# Changing a nanobody against a GyrI-like protein

The starting design is a nanobody directed at a GyrI-like small molecule binding domain-containing protein.

Target: MTYDFKKEQKQFYKPGKKPELIDVPKMTYIVVRGKGNPNVDDSEYKRTIQLLYGIAYTIKMSKKGTHKIKDYFDFVVPPLEGLWWQDGNNGVDYTHKEKFEFISMIRVPDFVTQDVLDWAIKEASEKKDSDFSKVKLITLEEGKCVQVMHVGAYDDEPATIEKMKEFAKQNGVVPDYSEKRSHHEIYLSDPRRTKIENLKTVIRIPVK

Starting nanobody: EVQLVESGGGLVQAGGSLRLSCVASGIDIDGDGMAWYRQPPGNERDWVATIYPFATIYADSVKGRFTVSRDNAKNTLYLQMNSLEPEDTATYYCWDFDEDIWGQGTLVTVSS

Predicted structure:
């Protein structure tokens, strides 16, 4: 039986189209930090995604190799996620994408320790002739957030974010952006194969 | 029975093109990590390209010449090979990571 985070923990991956409050517990991620406009050709963003998938699948496929990971269980590689911010902004400004900073991330099972990541970086780097050393391991407890399923183009997200802010106000909470609490997206659709109007993205905003 | 079947190999002149197909049956390949590998005569299997959700990566030796694509309606993985060189001569295999299944291979021979 292969563990699928989207099926076992639906509250984090399949919210409705109306904003809701949620408490996000501690989760383990592999991450790569970068900056710049994600939409340009050969962007740093696209390269960080390649690194994340290389490592995630190296860990998953260890089941077929000689390296044994303590407490390993097979899992479906979860959706790509991202934390986004712009220095000096409270939230994100879609009109100045060149100023984006981001942490691209993929959630991993808790059995993924630093030793597991160190092994995976060495293994992937040897096989793919690429430098995976930028991939880091973090644990993150986001805590109280407002989240919603956004359906449609990424550039239509400002309207969805305004609904989230109105919901927050009505519920007596305010956005809580800081160094450790950022605008968070979870990508459920592959934009290479999904019509723009059908793209599904979970947007999560930290609140207090 | 779960099966991957490669086809489209053959003899081609240097500079030519071929398109390989890997047809899956008994499984749905949508969303799976999959790869192309090749085994030159008398050598070990070498990685060619990998397709993930949200990413596709290529070995340096094939970048710009080879393209991987997937047609979910036909349950098929493709490898478009352009500007073929004699060094591309090999048996080409597809692999589904999630199912851990290899195809039987299809031979590509590139002549000078």
């Amino acid at each position: 039986m292969t563990y699928d985070f989207k099926k076992e923990q639906k509250q984090f991956y399949k919210p409705g189209k109306k904003p809701e409050l949620i408490d996000v517990p501690k989760m383990t991620y592999i991450v790569v930090r970068g900056k710049g406009n994600p939409n340009v050709d050969d962007s740093e963003y696209k390269r960080t995604i390649q690194l994340l998938y290389g490592i995630a699948y190296t860990i998953k496929m260890s089941k077929k190799g000689t390296h044994k990971i303590k407490d390993y269980f097979d899992f479906v590689v979860p959706p790509l996620e991202g934390l986004w911010w712009q220095d000096g902004n409270n939230g994100v400004d879609y009109t100045h994408k060149e100023k984006f900073e981001f942490i691209s991330m993929i959630r991993v099972p808790d059995f993924v320790t630093q030793d597991v990541l160190d092994w995976a970086i060495k293994e992937a780097s040897e096989k793919k002739d690429s430098d995976f050393s930028k991939v880091k391991l973090i644990t993150l407890e986001e805590g109280k957030c407002v989240q919603v399923m956004h359906v449609g183009a990424y550039d239509d997200e400002p309207a969805t974010i305004e609904k989230m802010k109105e919901f927050a106000k009505q519920n007596g909470v305010v956005p809580d952006y800081s160094e450790k609490r950022s605008h968070h997206e979870i990508y459920l659709s592959d934009p290479r194969r999904t019509k723009i109007e059908n793209l599904k993205t979970v947007i999560r905003i930290p609140v207090k | 029975e779960v099966q991957l079947v490669e086809s489209g190999g053959g003899l081609v002149q240097a500079g030519g093109s071929l398109r390989l197909s890997c047809v899956a049956s008994g499984i749905d390949i949508d969303g799976d990590g999959m790869a192309w590998y090749r085994q030159p005569p008398g050598n070990e299997r070498d990685w060619v390209a990998t397709i993930y959700p949200f990413a596709t990566i290529y070995a340096d030796s094939v970048k710009g010449r080879f393209t991987v694509s997937r047609d979910n309606a036909k349950n098929t993985l493709y490898l478009q090979m352009n500007s073929l060189e004699p060094e591309d001569t090999a048996t080409y295999y597809c692999w589904d990571f999630d199912e851990d299944i290899w195809g039987q291979g299809t031979l590509v021979t590139v002549s000078s």

All structures and binding effects here are computed, not measured. Numbering is sequential along each chain rather than by an antibody scheme.

The binder's CDR2 loop sets Phe54 among target Tyr53, Leu80, Tyr187 and the Ser189–Pro191 loop, while binder Tyr52 lies against a target helix at Tyr53, Gly54 and Tyr57. CDR3 covers target Tyr57 and Met61 and forms salt bridges with target Lys60 and Lys64. This design is the first incumbent, meaning the best so far.

## Step 1: p.Gly31Ala and p.Phe97Trp

Q: Is the nanobody predicted to bind better with p.Gly31Ala and p.Phe97Trp?

A: No, worse. Binder Gly31 only grazes the target, while Phe97 rests on target Tyr57 and Met61. Both residues grow, but the variant cannot be placed reliably, leaving the cause open.

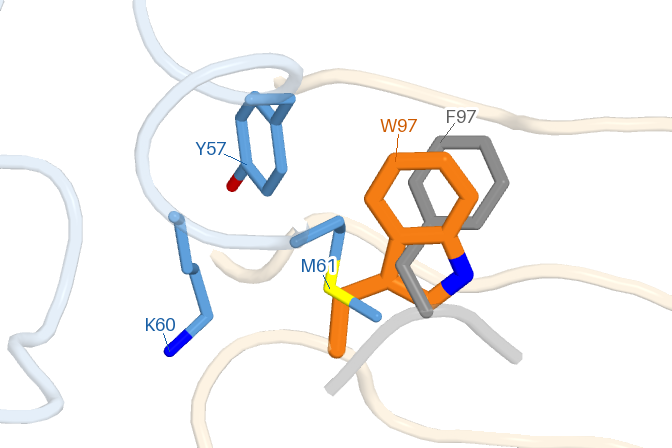
The p.Phe97Trp change, old side chain gray and new orange, with target Tyr57, Lys60 and Met61 in blue. In every panel, a dashed line is a polar contact in that particular model; a bond that most other predictions lack is treated as absent in the text.

## Step 2: p.Phe54Tyr and p.Phe97Tyr

Q: If p.Phe54Tyr and p.Phe97Tyr were made, would predicted binding suffer?

A: No, it would hold steady, and the incumbent stays. Both rings keep their partners, and binder Tyr54 adds hydrogen bonds to the backbone of target Tyr187 and Ser189. Binder Asp98 loses its salt bridge to target Lys60, perhaps offsetting that gain.

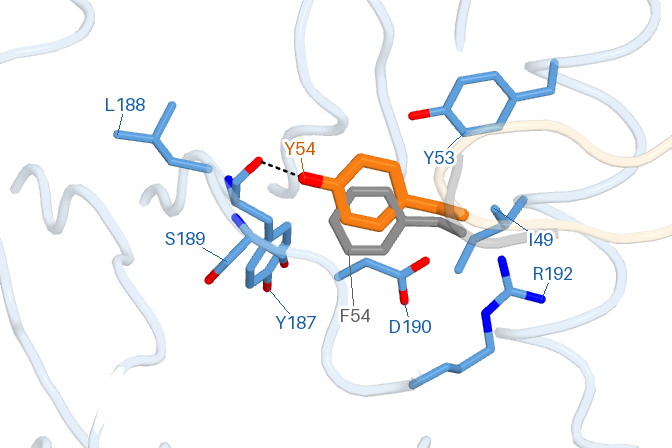
The p.Phe54Tyr change near target Tyr53, Tyr187 and Ser189.

## Step 3: p.Thr56Asp

Q: Should I expect p.Thr56Asp to boost binding?

A: Yes, a boost is predicted, and the change is kept. A hydrogen bond to target Arg192 becomes a salt bridge, suggesting that negative charge suits this spot. Elsewhere, binder Asp100 gains a salt bridge to target Lys63, while binder Asp30 loses one to target Arg193.

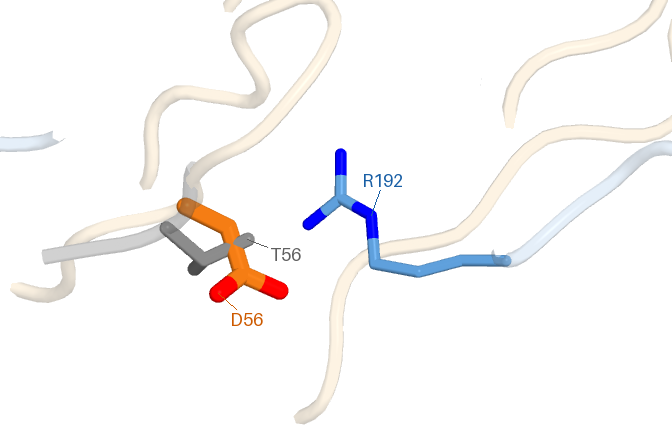
The p.Thr56Asp change beside target Arg192.

## Step 4: p.Thr50Leu and p.Ile57Met

Q: Do p.Thr50Leu and p.Ile57Met bring stronger predicted binding than the incumbent's?

A: Yes, far stronger, and both carry forward. Neither old residue touches the target steadily in the incumbent. Now binder Leu50 meets target Lys128, and binder Met57 reaches target Phe132. Covering a lysine's hydrocarbon stem and an aromatic ring plausibly helps, though neither change is tested alone.

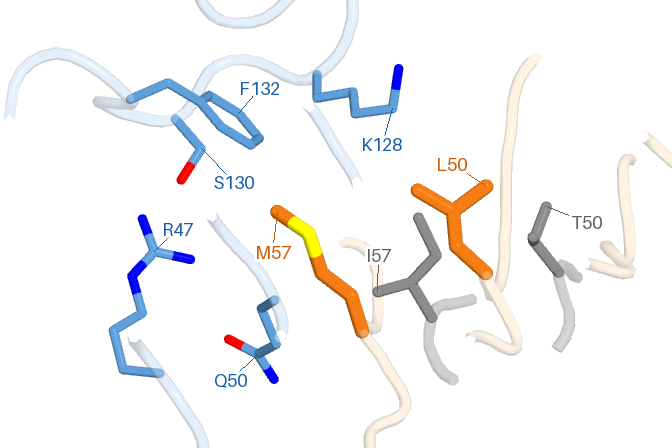
The p.Thr50Leu and p.Ile57Met changes with target Gln50, Lys128 and Phe132.

## Step 5: p.Ala55Leu

Q: Is the nanobody predicted to bind better with p.Ala55Leu?

A: No, far worse. Binder Ala55 tucks its methyl against target Ile49, and with leucine no dependable bound arrangement emerges. There may be room here for only a small side chain.

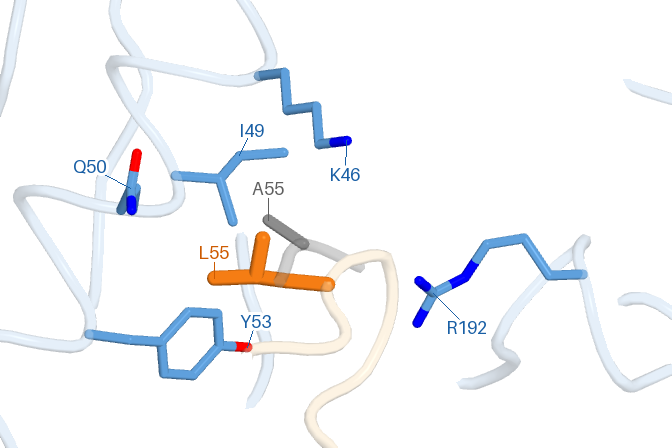
The p.Ala55Leu change near target Ile49, Gln50 and Tyr53.

## Step 6: p.Tyr52Asp and p.Pro53Arg

Q: If p.Tyr52Asp and p.Pro53Arg were made, would predicted binding suffer?

A: Yes, badly. The binder shifts, and its Asp52 lacks the tyrosine's contacts with target Gln50 and Gly54, despite hydrogen bonding to target Tyr57. Binder Arg53 gives up proline's contact with target Tyr53 and approaches target Lys6. Lost packing and charge repulsion may both contribute.

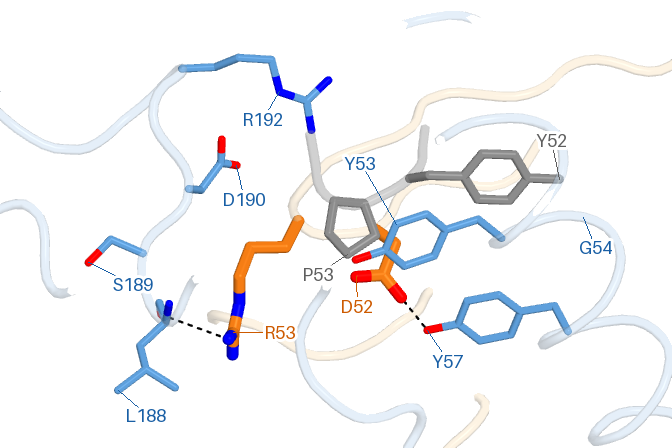
The p.Tyr52Asp and p.Pro53Arg changes with target Tyr53, Tyr57 and Asp190.

## Step 7: p.Gly33Trp

Q: Should I expect p.Gly33Trp to boost binding?

A: No, expect a steep decline. In CDR1, the backbone of Gly33 hydrogen bonds to target Tyr57. Such a close approach probably leaves little space for a ring, although the variant's position is too uncertain to confirm this.

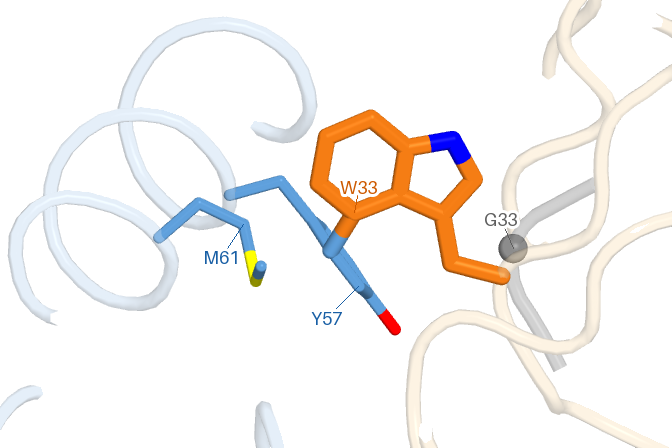
The p.Gly33Trp change beside target Tyr57 and Met61.

## Step 8: p.Pro53Leu

Q: Does p.Pro53Leu bring stronger predicted binding than the incumbent's?

A: No, it weakens sharply. Binder Pro53 leans on target Tyr53, and the leucine variant finds no convincing fit. Proline is compact and restricts the backbone, so it may shape the turn that presents binder Phe54.

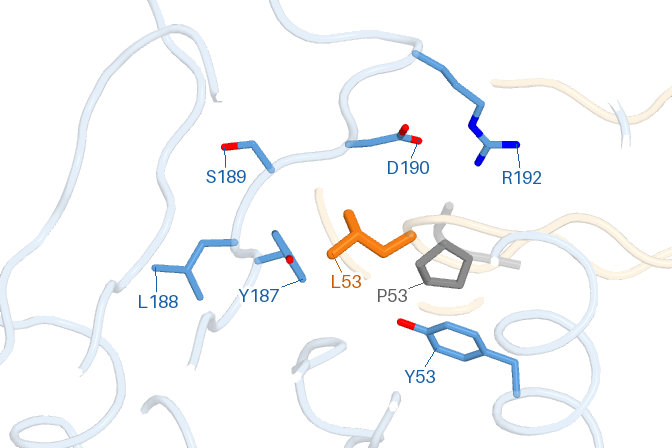
The p.Pro53Leu change near target Tyr53, Ser189 and Asp190.

## Step 9: p.Leu50Trp and p.Tyr52Leu

Q: Is the nanobody predicted to bind better with p.Leu50Trp and p.Tyr52Leu?

A: No, about the same, so neither is kept. Binder Trp50 retains target Lys128 and adds Tyr57. Binder Leu52 still covers target Tyr53 and Tyr57 but releases Gln50 and Gly54. Each hydrophobic replacement may be tolerated, or their effects may cancel.

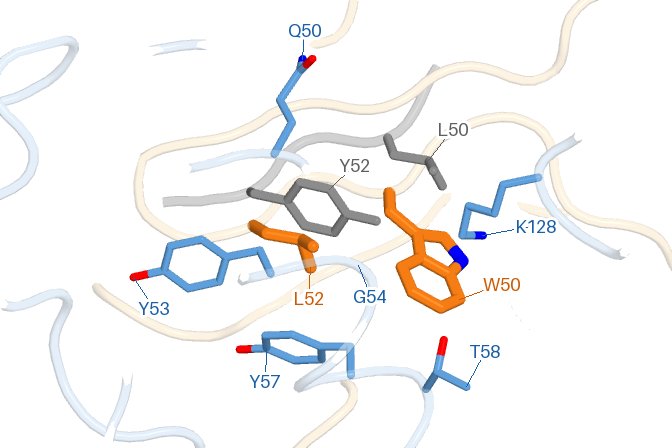
The p.Leu50Trp and p.Tyr52Leu changes with target Tyr53, Tyr57 and Lys128.

## Step 10: p.Phe54Glu and p.Asp56Ala

Q: If p.Phe54Glu and p.Asp56Ala were made, would predicted binding suffer?

A: Yes, severely. A carboxylate replaces the ring nestled among target Ile49, Tyr53, Leu80 and Tyr187, and alanine cannot form the salt bridge to target Arg192. Either loss could explain why no trustworthy complex appears.

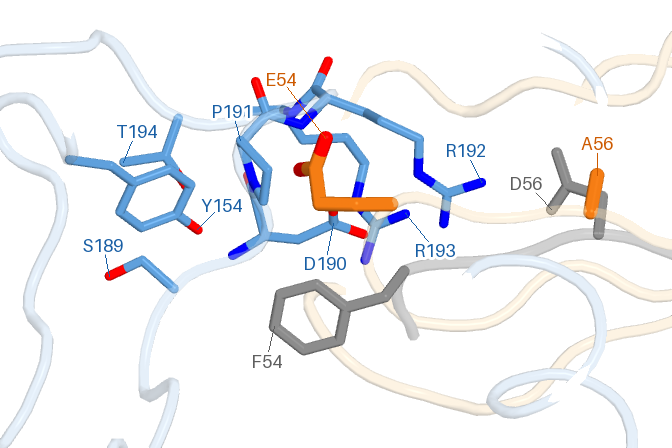
The p.Phe54Glu and p.Asp56Ala variant laid onto the incumbent's pose, near target Asp190, Pro191 and Arg192.

## Step 11: p.Phe97Tyr and p.Asp100Leu

Q: Should I expect p.Phe97Tyr and p.Asp100Leu to boost binding?

A: Yes, a boost is predicted, and both join the incumbent. Binder Leu100 forfeits the salt bridge to target Lys64 but lies against target Lys60, Met61, Lys63 and Lys64, with a backbone hydrogen bond to the last. Binder Tyr97 keeps target Tyr57 and adds Met61. This lysine-rich patch seems to welcome nonpolar contact, though the credit belongs to the pair.

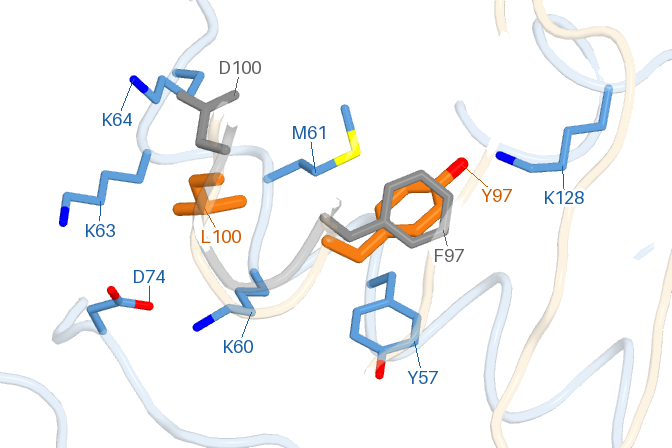
The p.Phe97Tyr and p.Asp100Leu changes with target Tyr57, Lys60, Met61 and Lys64.

## Step 12: p.Tyr52Lys and p.Ala55Asp

Q: Do p.Tyr52Lys and p.Ala55Asp bring stronger predicted binding than the incumbent's?

A: No, it weakens greatly. Binder Tyr52 and Ala55 cover an uncharged helical face running from target Ile49 to Tyr57. Burying charges there is probably costly, but the variant yields no reliable structure to inspect.

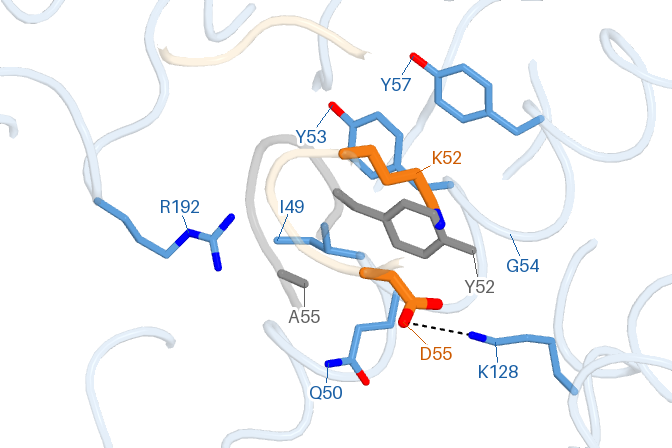
The p.Tyr52Lys and p.Ala55Asp changes near target Ile49, Tyr53 and Tyr57.

## Step 13: p.Tyr97Glu

Q: Is the nanobody predicted to bind better with p.Tyr97Glu?

A: No, worse. Binder Glu97 leaves target Tyr57 and Met61, forming a salt bridge with target Lys60 and a hydrogen bond to target Val77's backbone. The binder moves, and its Trp47 loses target Lys127 and Lys128. The new polar contacts apparently fail to repay the lost packing.

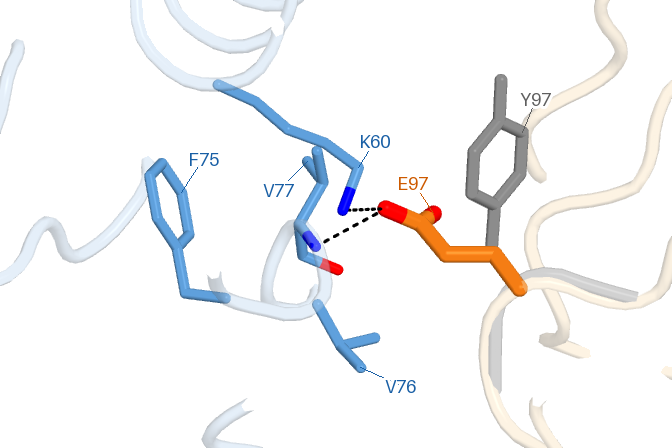
The p.Tyr97Glu change, with the old binder laid onto the new pose, near target Lys60, Val76 and Val77.

## Step 14: p.Tyr52Glu and p.Tyr97Val

Q: If p.Tyr52Glu and p.Tyr97Val were made, would predicted binding suffer?

A: Yes, heavily. Binder Glu52 hydrogen bonds to target Tyr57 but loses Gln50 and Gly54, while binder Val97 loses target Met61 and only brushes the surface. The nanobody shifts, plausibly because both rings help to seat it.

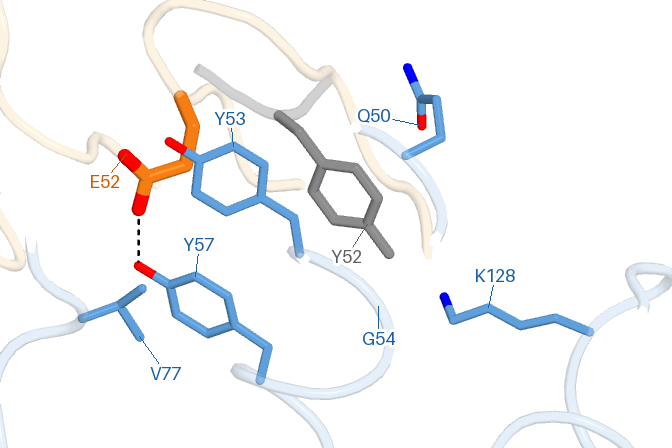
The p.Tyr52Glu change with target Gln50, Tyr53, Gly54 and Tyr57.

## Step 15: p.Ile51Met and p.Phe54Val

Q: Should I expect p.Ile51Met and p.Phe54Val to boost binding?

A: No, expect a large decline. Binder Val54 misses target Leu80, Tyr187, Ser189 and Pro191, all of which phenylalanine reaches. Binder residue 51 hardly meets the target in either form, though it could act indirectly on the loop.

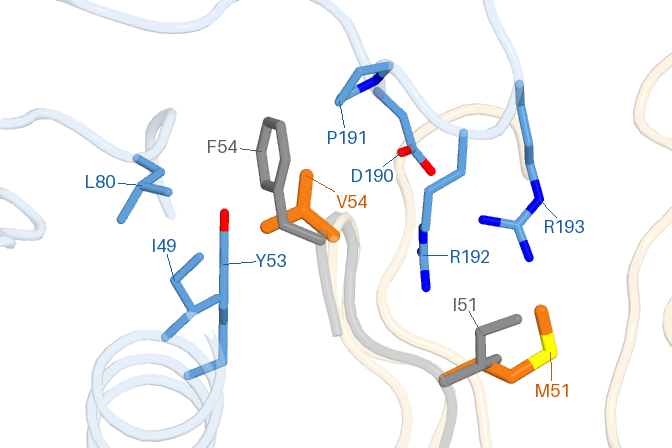
The p.Ile51Met and p.Phe54Val changes near target Ile49, Leu80, Asp190 and Arg193.

## Step 16: p.Gly33Phe and p.Phe54Leu

Q: Do p.Gly33Phe and p.Phe54Leu bring stronger predicted binding than the incumbent's?

A: No, it becomes far weaker. Binder Phe33 touches target Tyr57 but loses glycine's backbone hydrogen bond to it. Binder Leu54 keeps target Leu80 while losing Tyr187, Ser189 and Pro191. Excess bulk at one site and too little at the other may both matter.

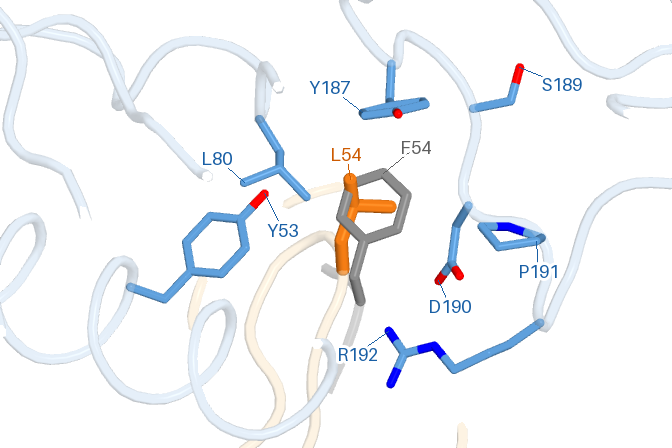
The p.Phe54Leu change with target Tyr53, Leu80, Tyr187 and Pro191.

## The resulting design

The best design is that of step 11, carrying p.Thr50Leu, p.Thr56Asp, p.Ile57Met, p.Phe97Tyr and p.Asp100Leu. It is predicted to bind far better than the start, with a confidently modelled interface.

Final nanobody: EVQLVESGGGLVQAGGSLRLSCVASGIDIDGDGMAWYRQPPGNERDWVALIYPFADMYADSVKGRFTVSRDNAKNTLYLQMNSLEPEDTATYYCWDYDELIWGQGTLVTVSS

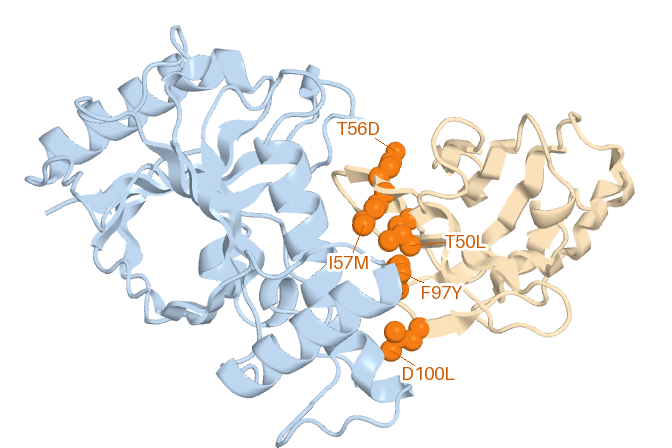
The whole final complex, target pale blue and binder pale orange, with side chains that differ from the start as orange spheres.

## What this target wants

The predictions favor an interface centred on CDR2: a large uncharged residue at binder position 52, proline at 53, an aromatic ring at 54, a small side chain at 55, and aspartate at 56 facing target Arg192.

Around that core, they favor hydrophobic residues at binder positions 50 and 57 to reach target Lys128 and Phe132. In CDR3, they favor an aromatic at 97 over target Tyr57 and Met61, together with leucine at 100 along the target's lysines.

They argue against bulk at binder positions 33 and 55, and against charges at 52 through 55 or at 97, although several of these appear only in paired changes. A new salt bridge looks useful where it upgrades an existing polar contact, but a poor trade where it costs aromatic packing.